# Designing an antibody Fv against the head-to-tail stopper

Head-to-tail stopper sequence: MNAADAIAAAWFVWPVSVQRHAGEGPYEPAFDPAVTVLGKITTKRKLVKAADGSEVISEARVSMHVNTLTIPVGSLVTFPPEFGGRTAVVLAEQRHDDGNGLTPNFYSIDLT

Starting Fv, with heavy (HC) and light (LC) chains each numbered sequentially: VH: EVQLVESGGGLVQPGGSLRLSCAASGFTVSRSYMSWVRQAPGKGLEWVSLIMDRGKTNYADSVKGRFIISRDNSKNTLYLQMNSLRAEDTAVYYCARASPSGFLEVWGQGTTVTVSS VL: DIQLTQSPSFLSASVGDRVTITCRASQGISFALAWYQQKPGKAPKLLIYGARFLQSGVPSRFSGSGSGTEFKLTISSLQPEDFATYYCQQFNLDYPFTFGQGTRLEIK

Predicted structure:
């Protein structure tokens, strides 16, 4: 773990409940049972590129350890009560793993 | 309900091989991080292996090159292939589901492996 | 590898006592620490994740604290059913997972 990774990891402290998108059912999406993920929660509006290439407004971001289990677009994320307890949908996900030692490696999801 | 049931333990001679199985219910093994943890008689817990998404695996130094973690999606089952077994591999072997962040949230009841002449 | 050292290795206490078990990491692990309880003949059970968050179904007398290299598990009012061995575990996904050596807690 490089020094930037160690600094970033100090912030992955908040539990979120994640129901990962598992496919499409006949009438509605299917989800895995909820699991707990630890991350840094940022509640700031940002323009992000969705999976289909369109630009959408993100209302929140969760940043996580770079080796966190993948959370697909369309997954549901429920924030802890300290952040309002709302359930959001994953708009985009990125794994920042360039390995150059100058910037932190992390995994992030942008949320409605 | 989430459950993990280990099987395949037994008595084996040094240098032998054994494959442990962990049948899962209530969740999908192929979509989860899964781990093996062992405990020698009267000793503490020792992490053995982790299988992550996208084919990534990790092993304790004590078992690298001898043990292979894998899973069969059609059977919803995790495996541990143990080769070149040694007396110090004698332990109860637990299967566990790791959270996406790595802590071990669900454990099976274990299966016993004894490596003895 | 990240080594975890628990103290004490053995502890005897009375029902109602406040008990604290310490886990020290050989290097900083932020909050990537979990605590497990294991009763004789049983599988371990997760108590605390992320250094301080209580797993669902765990009694509120259990709590966790610390960050970086020093972590504590506290039982605020010891009950007879708390007789067990307690393990800390680091879960940083960059490293092999490691456990502390364990702390055996006996009730007087």
């Amino acid at each position: 773990m490089n020094a930037a990774d160690a600094i970033a990891a100090a912030w992955f402290v908040w539990p979120v409940s994640v129901q990962r998108h598992a496919g499409e059912g006949p009438y509605e999406p299917a989800f895995d049972p909820a699991v707990t993920v630890l991350g840094k929660i940022t509640t700031k509006r940002k323009l992000v590129k969705a999976a289909d290439g369109s630009e959408v407004i993100s209302e929140a971001r969760v940043s996580m350890h770079v080796n966190t289990l993948t959370i697909p677009v369309g997954s549901l994320v429920t924030f802890p009560p300290e952040f309002g307890g709302r359930t959001a949908v994953v708009l985009a996900e990125q794994r920042h793993d360039d390995g150059n030692g100058l910037t932190p490696n992390f995994y992030s999801i942008d949320l409605t | 309900e989430v459950q993990l049931v280990e099987s395949g333990g037994g008595l084996v001679q040094p240098g032998g091989s054994l494959r442990l199985s962990c049948a899962a219910s209530g969740f999908t093994v192929s979509r989860s991080y899964m781990s093996w943890v062992r405990q020698a008689p009267g000793k503490g817990l020792e992490w053995v292996s982790l299988i992550m998404d996208r084919g990534k695996t990790n092993y304790a130094d004590s078992v690298k090159g001898r043990f292979i973690i894998s899973r069969d999606n059609s059977k919803n089952t995790l495996y541990l292939q143990m080769n070149s077994l040694r007396a110090e591999d004698t332990a109860v072997y637990y299967c566990a589901r790791a959270s996406p962040s790595g802590f071990l949230e669900v454990w099976g009841q274990g299966t016993t492996v004894t490596v003895s002449s | 590898d990240i080594q975890l050292t628990q103290s004490p290795s053995f502890l005897s206490a009375s029902v109602g006592d406040r008990v604290t078990i310490t886990c020290r990491a050989s290097q900083g692990i932020s909050f990537a620490l979990a605590w497990y309880q294991q009763k004789p003949g049983k599988a371990p059970k997760l108590l605390i994740y992320g250094a301080r968050f209580l797993q669902s179904g765990v009694p509120s007398r259990f709590s966790g604290s610390g960050s970086g290299t020093e972590f504590k598990l506290t039982i605020s009012s010891l009950q007879p059913e708390d007789f067990a061995t307690y393990y800390c575990q680091q879960f940083n996904l960059d490293y092999p997972f490691t456990f502390g050596q364990g702390t055996r807690l006996e009730i007087k």

All structures and binding changes here are computer predictions, not laboratory measurements.

## 1. HC S32Q

HC S32, in CDR-H1, only grazes target R20 and L69. Does S32Q leave predicted affinity intact?

No, predicted affinity drops, and the starting design remains the reference. Glutamine merely brushes target V35 and L69, while HC Y33 loses contact with target T68. The longer side chain may disturb its neighbour.

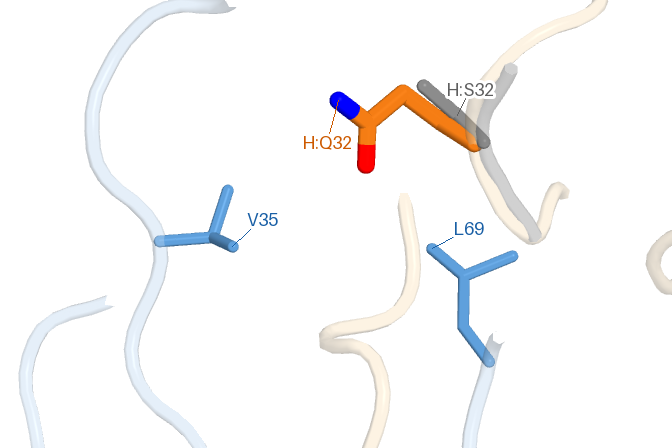
HC S32Q near target V35 and L69, with the old side chain gray, the new one orange and target residues blue. Only one of the repeated predictions is pictured each time, with dashes for its possible hydrogen bonds; the discussion ignores those that don't recur across predictions.

## 2. LC L93Y

LC L93, in CDR-L3, rests against target H65 and N67 and makes a backbone hydrogen bond to N67. How would you characterise the impact of L93Y on the bound state?

The modelled bound state is greatly destabilised. The variant cannot be placed reliably, so its contacts are unknown. Tyrosine may fit poorly against this target loop.

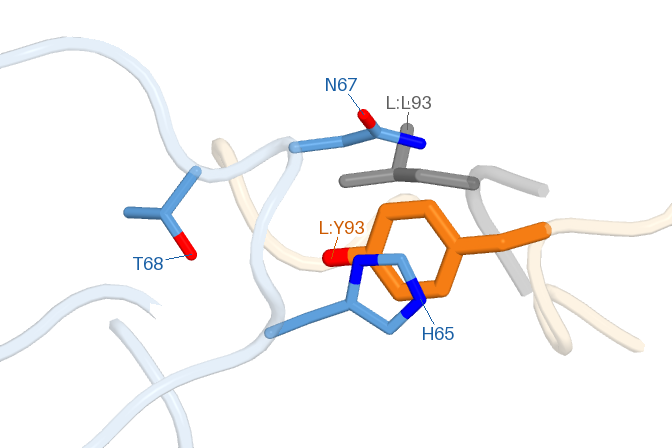
LC L93Y with target H65, N67 and T68.

## 3. HC R31Q

HC R31, in CDR-H1, forms a salt bridge with target D32, lies against A22 and D32, and hydrogen-bonds to the H21 backbone. Its own backbone bonds to target R20, a nearby like charge. Would you expect R31Q to improve, impair or maintain binding?

It likely impairs binding severely, and no trustworthy arrangement emerges. Neutral glutamine cannot form the salt bridge, which may be part of the cost.

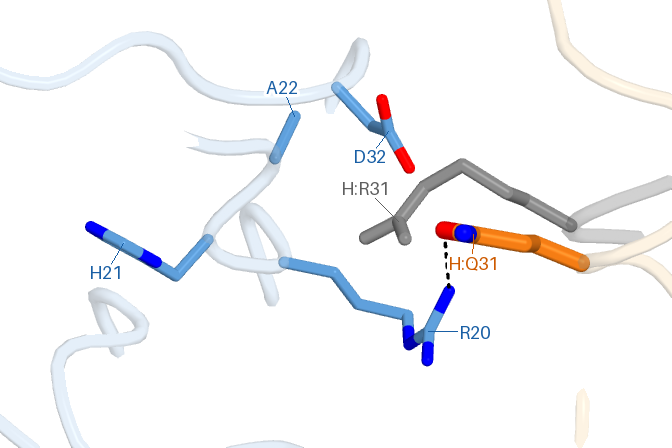
HC R31Q with target R20, H21, A22 and D32.

## 4. LC Y49I

LC Y49, a framework residue, covers target P15, T36 and L38. Is the effect of Y49I on affinity positive, negative or null?

Negative, the prediction says. Isoleucine reaches only T36, and hydrogen bonds vanish between HC D53 and the target T70 backbone, and between LC L93 and target N67. A broad ring probably spans these strand residues better than a short, branched chain.

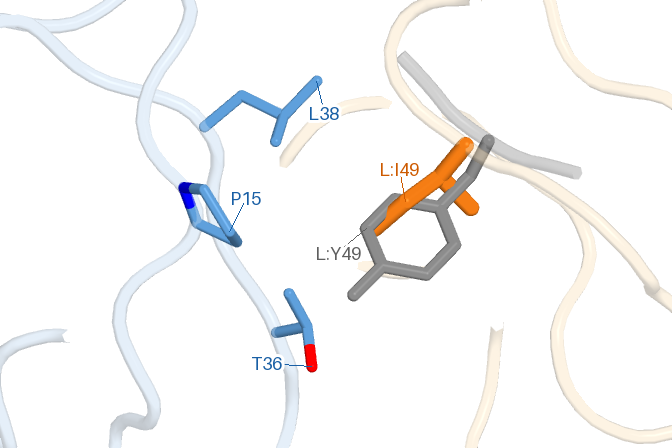
LC Y49I with target P15, T36 and L38.

## 5. LC F53G

LC F53, in CDR-L2, sits against target P15. Where does F53G belong: stronger binder, weaker binder or no change?

A much weaker predicted binder, with an uncertain placement. Aromatic rings stack well on proline, and glycine presumably leaves P15 uncovered.

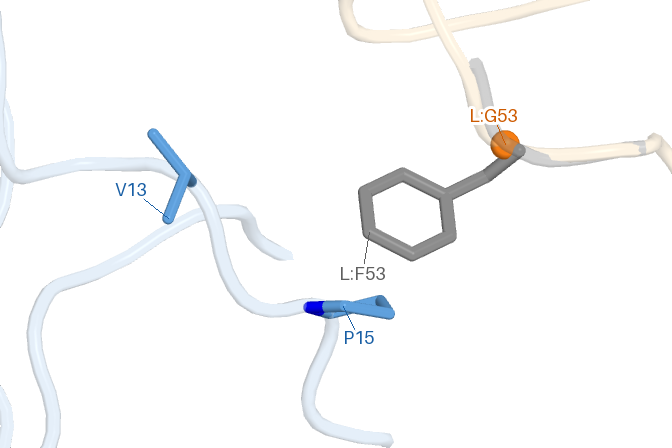
LC F53G near target V13 and P15, with the variant laid onto the earlier design's pose.

## 6. LC F53W

The reference still has LC F53 against target P15. Does F53W leave predicted affinity intact?

No, predicted affinity actually increases, and this variant becomes the reference. Tryptophan keeps P15, reaches target W14 and hydrogen-bonds to the V13 backbone. Its larger ring and NH donor probably explain the gain.

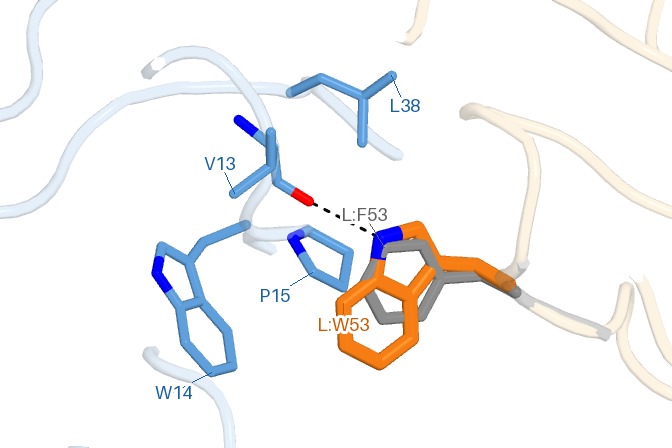
LC F53W with target V13, W14, P15 and L38.

## 7. LC L93K

In this reference, LC L93 leans on target N67 and bonds to it through the backbone. What does L93K do to the bound state?

The modelled bound state is strongly destabilised, so the reference stands. Lysine only skims target M1. Some contacts appear elsewhere, but HC D53 and P100 lose their hydrogen bonds to target T70 and L69. Replacing leucine seems to shift how the whole Fv sits.

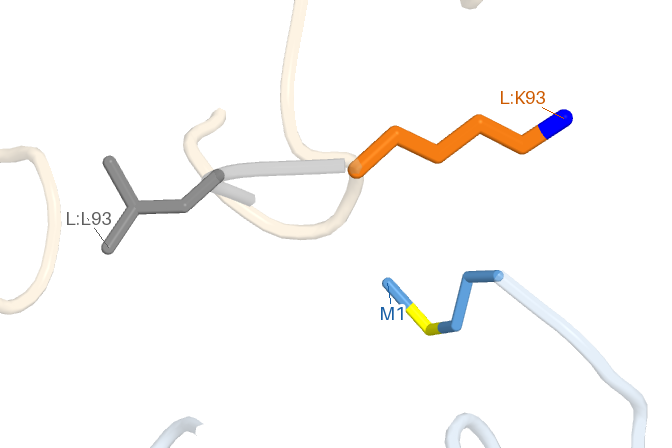
LC L93K near target M1, with the old binder laid onto the new pose.

## 8. HC F103H

HC F103, in CDR-H3, presses against target T36 and L38. Estimate whether F103H improves, impairs or maintains binding.

It likely impairs binding greatly, leaving the complex's geometry in doubt. Histidine is smaller and more polar, probably a poor partner for L38.

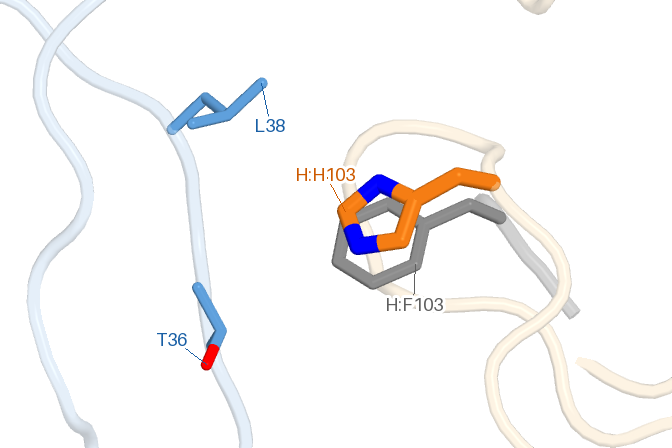
HC F103H with target T36 and L38.

## 9. HC R31L

HC R31 engages target R20, H21 and A22 and pairs with the charge of D32. Is the effect of R31L on affinity positive, negative or null?

Strongly negative in the prediction. Leucine keeps only the backbone bond to R20, and HC S101 no longer nestles against target L38. A hydrocarbon side chain seems ill suited to this polar site.

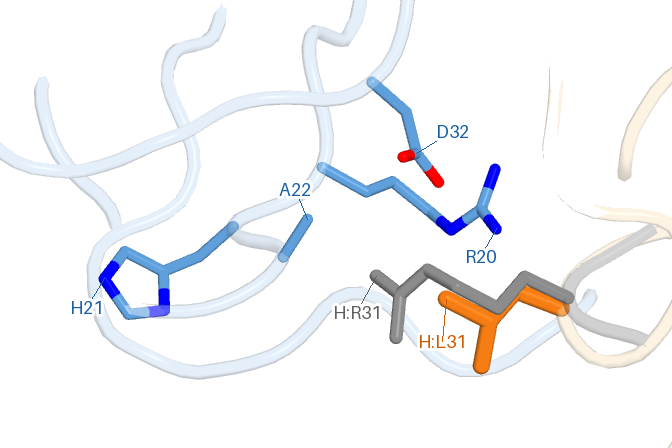
HC R31L with target R20, H21, A22 and D32.

## 10. LC Y49K

The ring of LC Y49 lies across target P15, T36 and L38. Sort Y49K into one of three bins: stronger binder, weaker binder or no change.

A far weaker predicted binder, without a dependable bound structure. Like isoleucine, lysine lacks the ring, and it probably pays extra for bringing charge to a largely nonpolar patch.

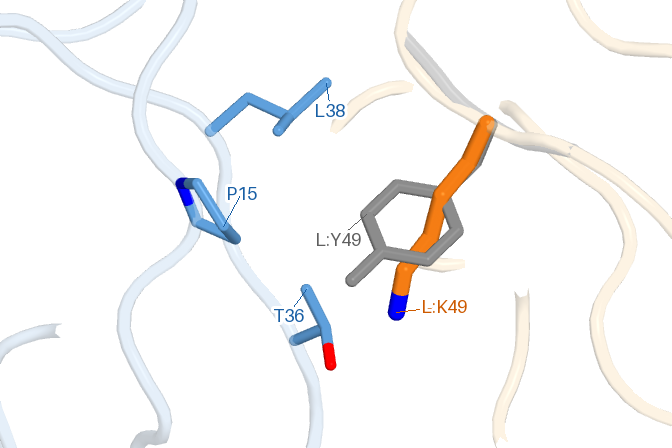
LC Y49K near target P15, T36 and L38, with the variant laid onto the earlier design's pose.

## 11. HC S101V

HC S101, in CDR-H3, touches target L38 and hydrogen-bonds to its backbone. Does S101V leave predicted affinity intact?

No, predicted affinity plunges, and the binding mode becomes unclear. Valine has no hydroxyl to offer that backbone, and its branching may crowd the site.

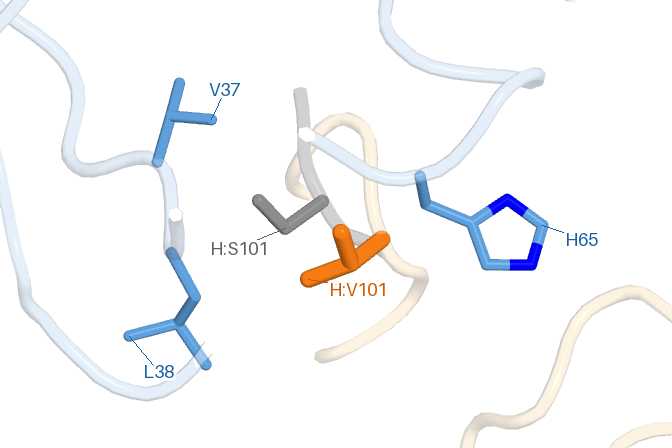
HC S101V with target V37, L38 and H65.

## 12. HC R31S

HC R31 bridges target D32 and the R20–A22 stretch. How does R31S affect the bound state?

The modelled bound state is destabilised. Serine only brushes target R20, D32 and L69, although LC F31 and R52 pick up target F12. Losing arginine's bonds is a likely cause, but the contacts do not settle why serine costs less than glutamine.

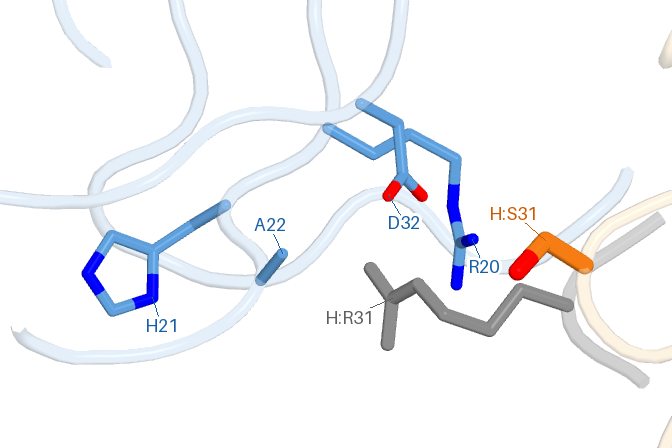
HC R31S with target R20, H21, A22 and D32.

## 13. HC R31K

Besides its salt bridge to target D32, HC R31 contacts R20, H21 and A22. Would R31K improve, impair or maintain binding?

It likely impairs binding. Lysine keeps the salt bridge and the R20 backbone bond but loses H21 and A22, and HC S101 loses its packing with target L38. Charge alone appears insufficient without arginine's flat, hydrogen-bonding tip.

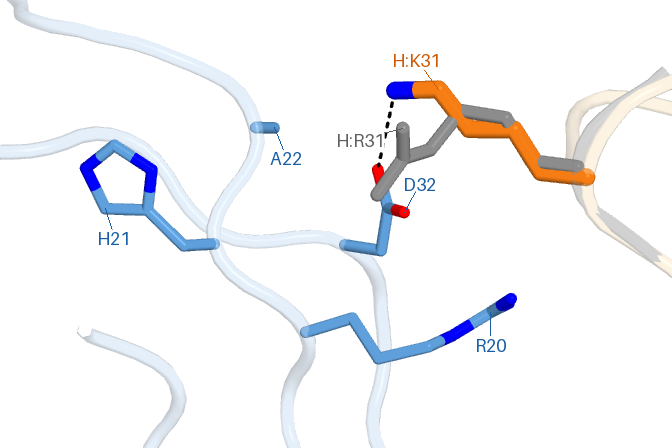
HC R31K with target R20, H21, A22 and D32.

## 14. LC G50S

LC G50, in CDR-L2, makes only glancing contact with target L38. Is the effect of G50S on affinity positive, negative or null?

Predicted to be sharply negative, with no credible placement on the target. There may be no room for a side chain, or the loop may need glycine's backbone freedom.

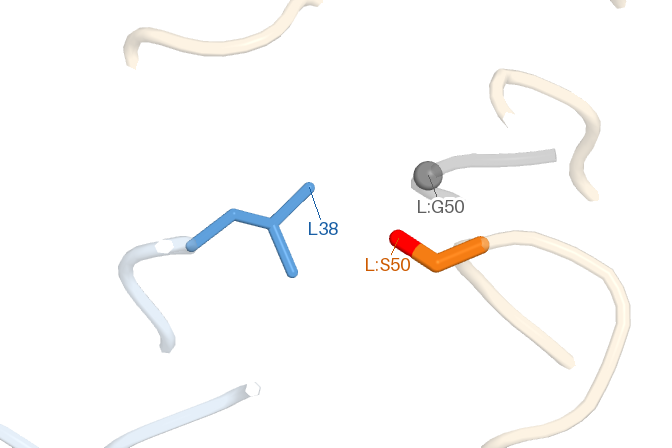
LC G50S with target L38.

## 15. LC S30D

LC S30, in CDR-L1, hydrogen-bonds to the backbone of target A9. Which bin fits S30D: stronger binder, weaker binder or no change?

A stronger predicted binder, and the new reference, carrying both LC F53W and S30D. Aspartate holds no lasting contact with the target, so the contacts do not explain the gain.

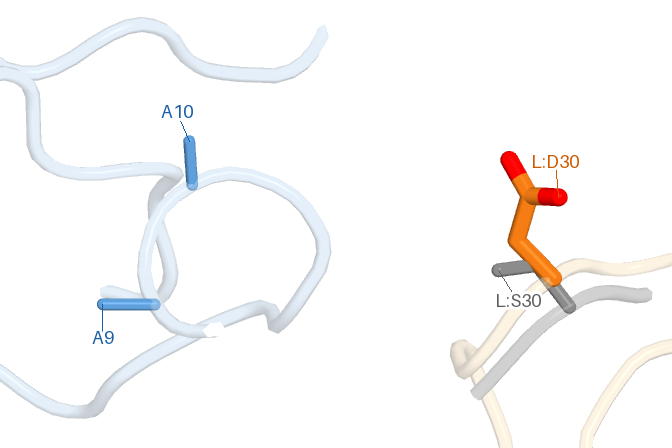
LC S30D with target A9 and A10.

## 16. HC R54S

HC R54, in CDR-H2, lies against target R95 despite their like charges. Does R54S leave predicted affinity intact?

No, predicted affinity falls steeply. Serine makes no consistent target contact, and hydrogen bonds from HC D53 to target T70 and from LC D94 to target N67 disappear. Arginines can stack, and that packing may outweigh their repulsion here.

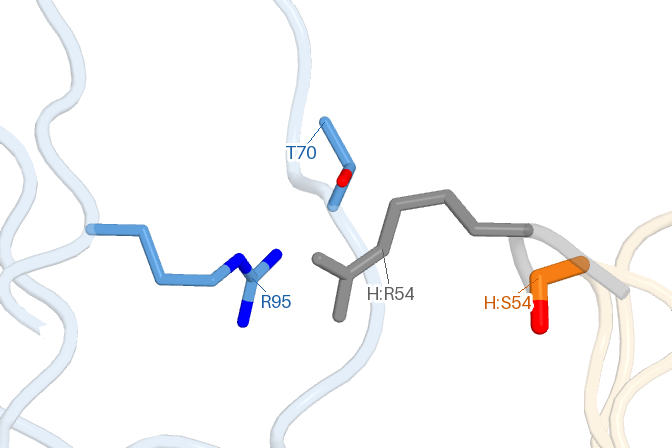
HC R54S with target T70 and R95.

## 17. LC L93R

LC L93 now touches both target H65 and N67, with its backbone bond to N67. How would you describe the bound state after L93R?

It is predicted to be heavily destabilised. Arginine retains only H65. HC S99 gains a bond to the target T36 backbone, but HC D53, HC P100 and LC N92 lose hydrogen bonds to target T70, L69 and H65, respectively. As with lysine, the misfit seems to spread across the interface.

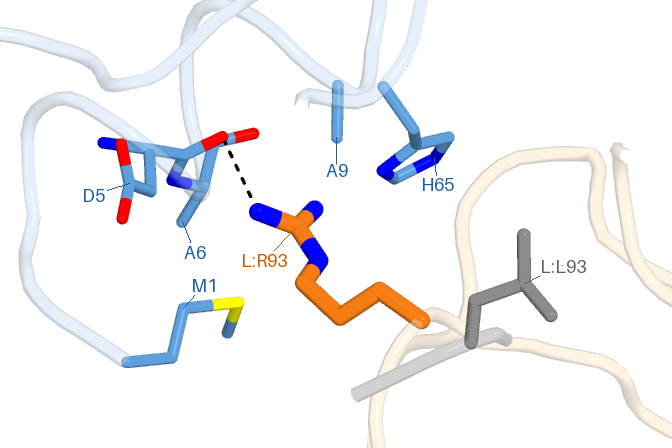
LC L93R near target M1, D5, A6, A9 and H65, with the old binder laid onto the new pose.

## 18. LC L93I

LC L93 fits against target H65 and N67, bonding to N67 through its backbone. Estimate whether L93I improves, impairs or maintains binding.

It likely impairs binding severely. Isoleucine touches N67 but loses H65 and the backbone bond. LC D30 gains a bond to the target A10 backbone, yet HC D53, HC P100 and LC N92 lose the same bonds as with arginine. Since even an isomer fares badly, leucine's exact shape probably matters.

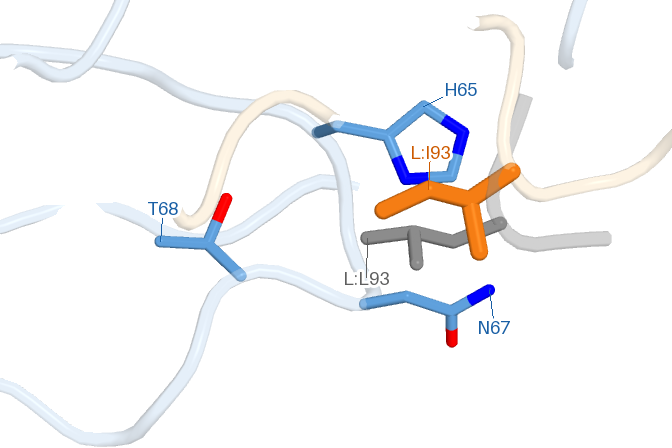
LC L93I with target H65, N67 and T68.

## What this target wants

The best design is variant 15, with LC F53W and S30D. It is predicted to bind better than the start, with a confidently modelled interface.

Final sequence: VH: EVQLVESGGGLVQPGGSLRLSCAASGFTVSRSYMSWVRQAPGKGLEWVSLIMDRGKTNYADSVKGRFIISRDNSKNTLYLQMNSLRAEDTAVYYCARASPSGFLEVWGQGTTVTVSS VL: DIQLTQSPSFLSASVGDRVTITCRASQGIDFALAWYQQKPGKAPKLLIYGARWLQSGVPSRFSGSGSGTEFKLTISSLQPEDFATYYCQQFNLDYPFTFGQGTRLEIK

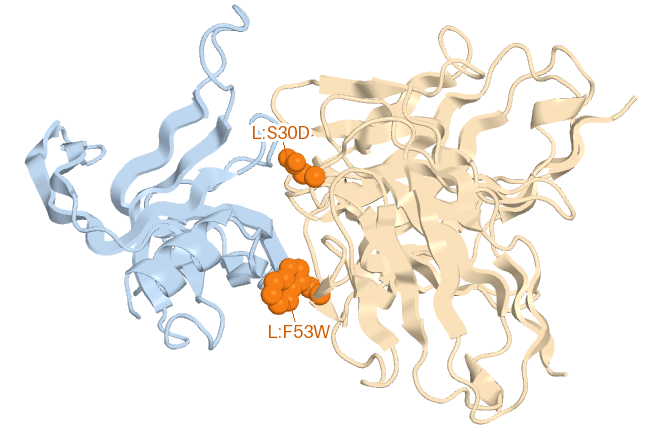
The final complex, with the target pale blue, the binder pale orange and the mutated side chains as orange spheres.

The predictions favor aromatic rings over target P15, T36 and L38: tyrosine at LC 49, phenylalanine at HC 103 and tryptophan at LC 53, which also reaches V13 and W14. Near L38, they favor small residues, HC S101 for its hydrogen bond and LC G50 probably for fit.

Along the target's H65–T70 loop, they favor leucine at LC 93. HC Y33, D53 and P100 and LC N92 and D94 also hydrogen-bond to this loop, though none was mutated. Arginine is preferred at HC 31, facing target D32, and at HC 54, against target R95. Aspartate is favored at LC 30 for reasons that remain unclear.

The predictions argue against shrinking the rings or making them charged or more polar, enlarging HC S32, HC S101 or LC G50, and removing an arginine just because a like charge is near. Even conservative swaps, HC R31K and LC L93I, lower predicted affinity.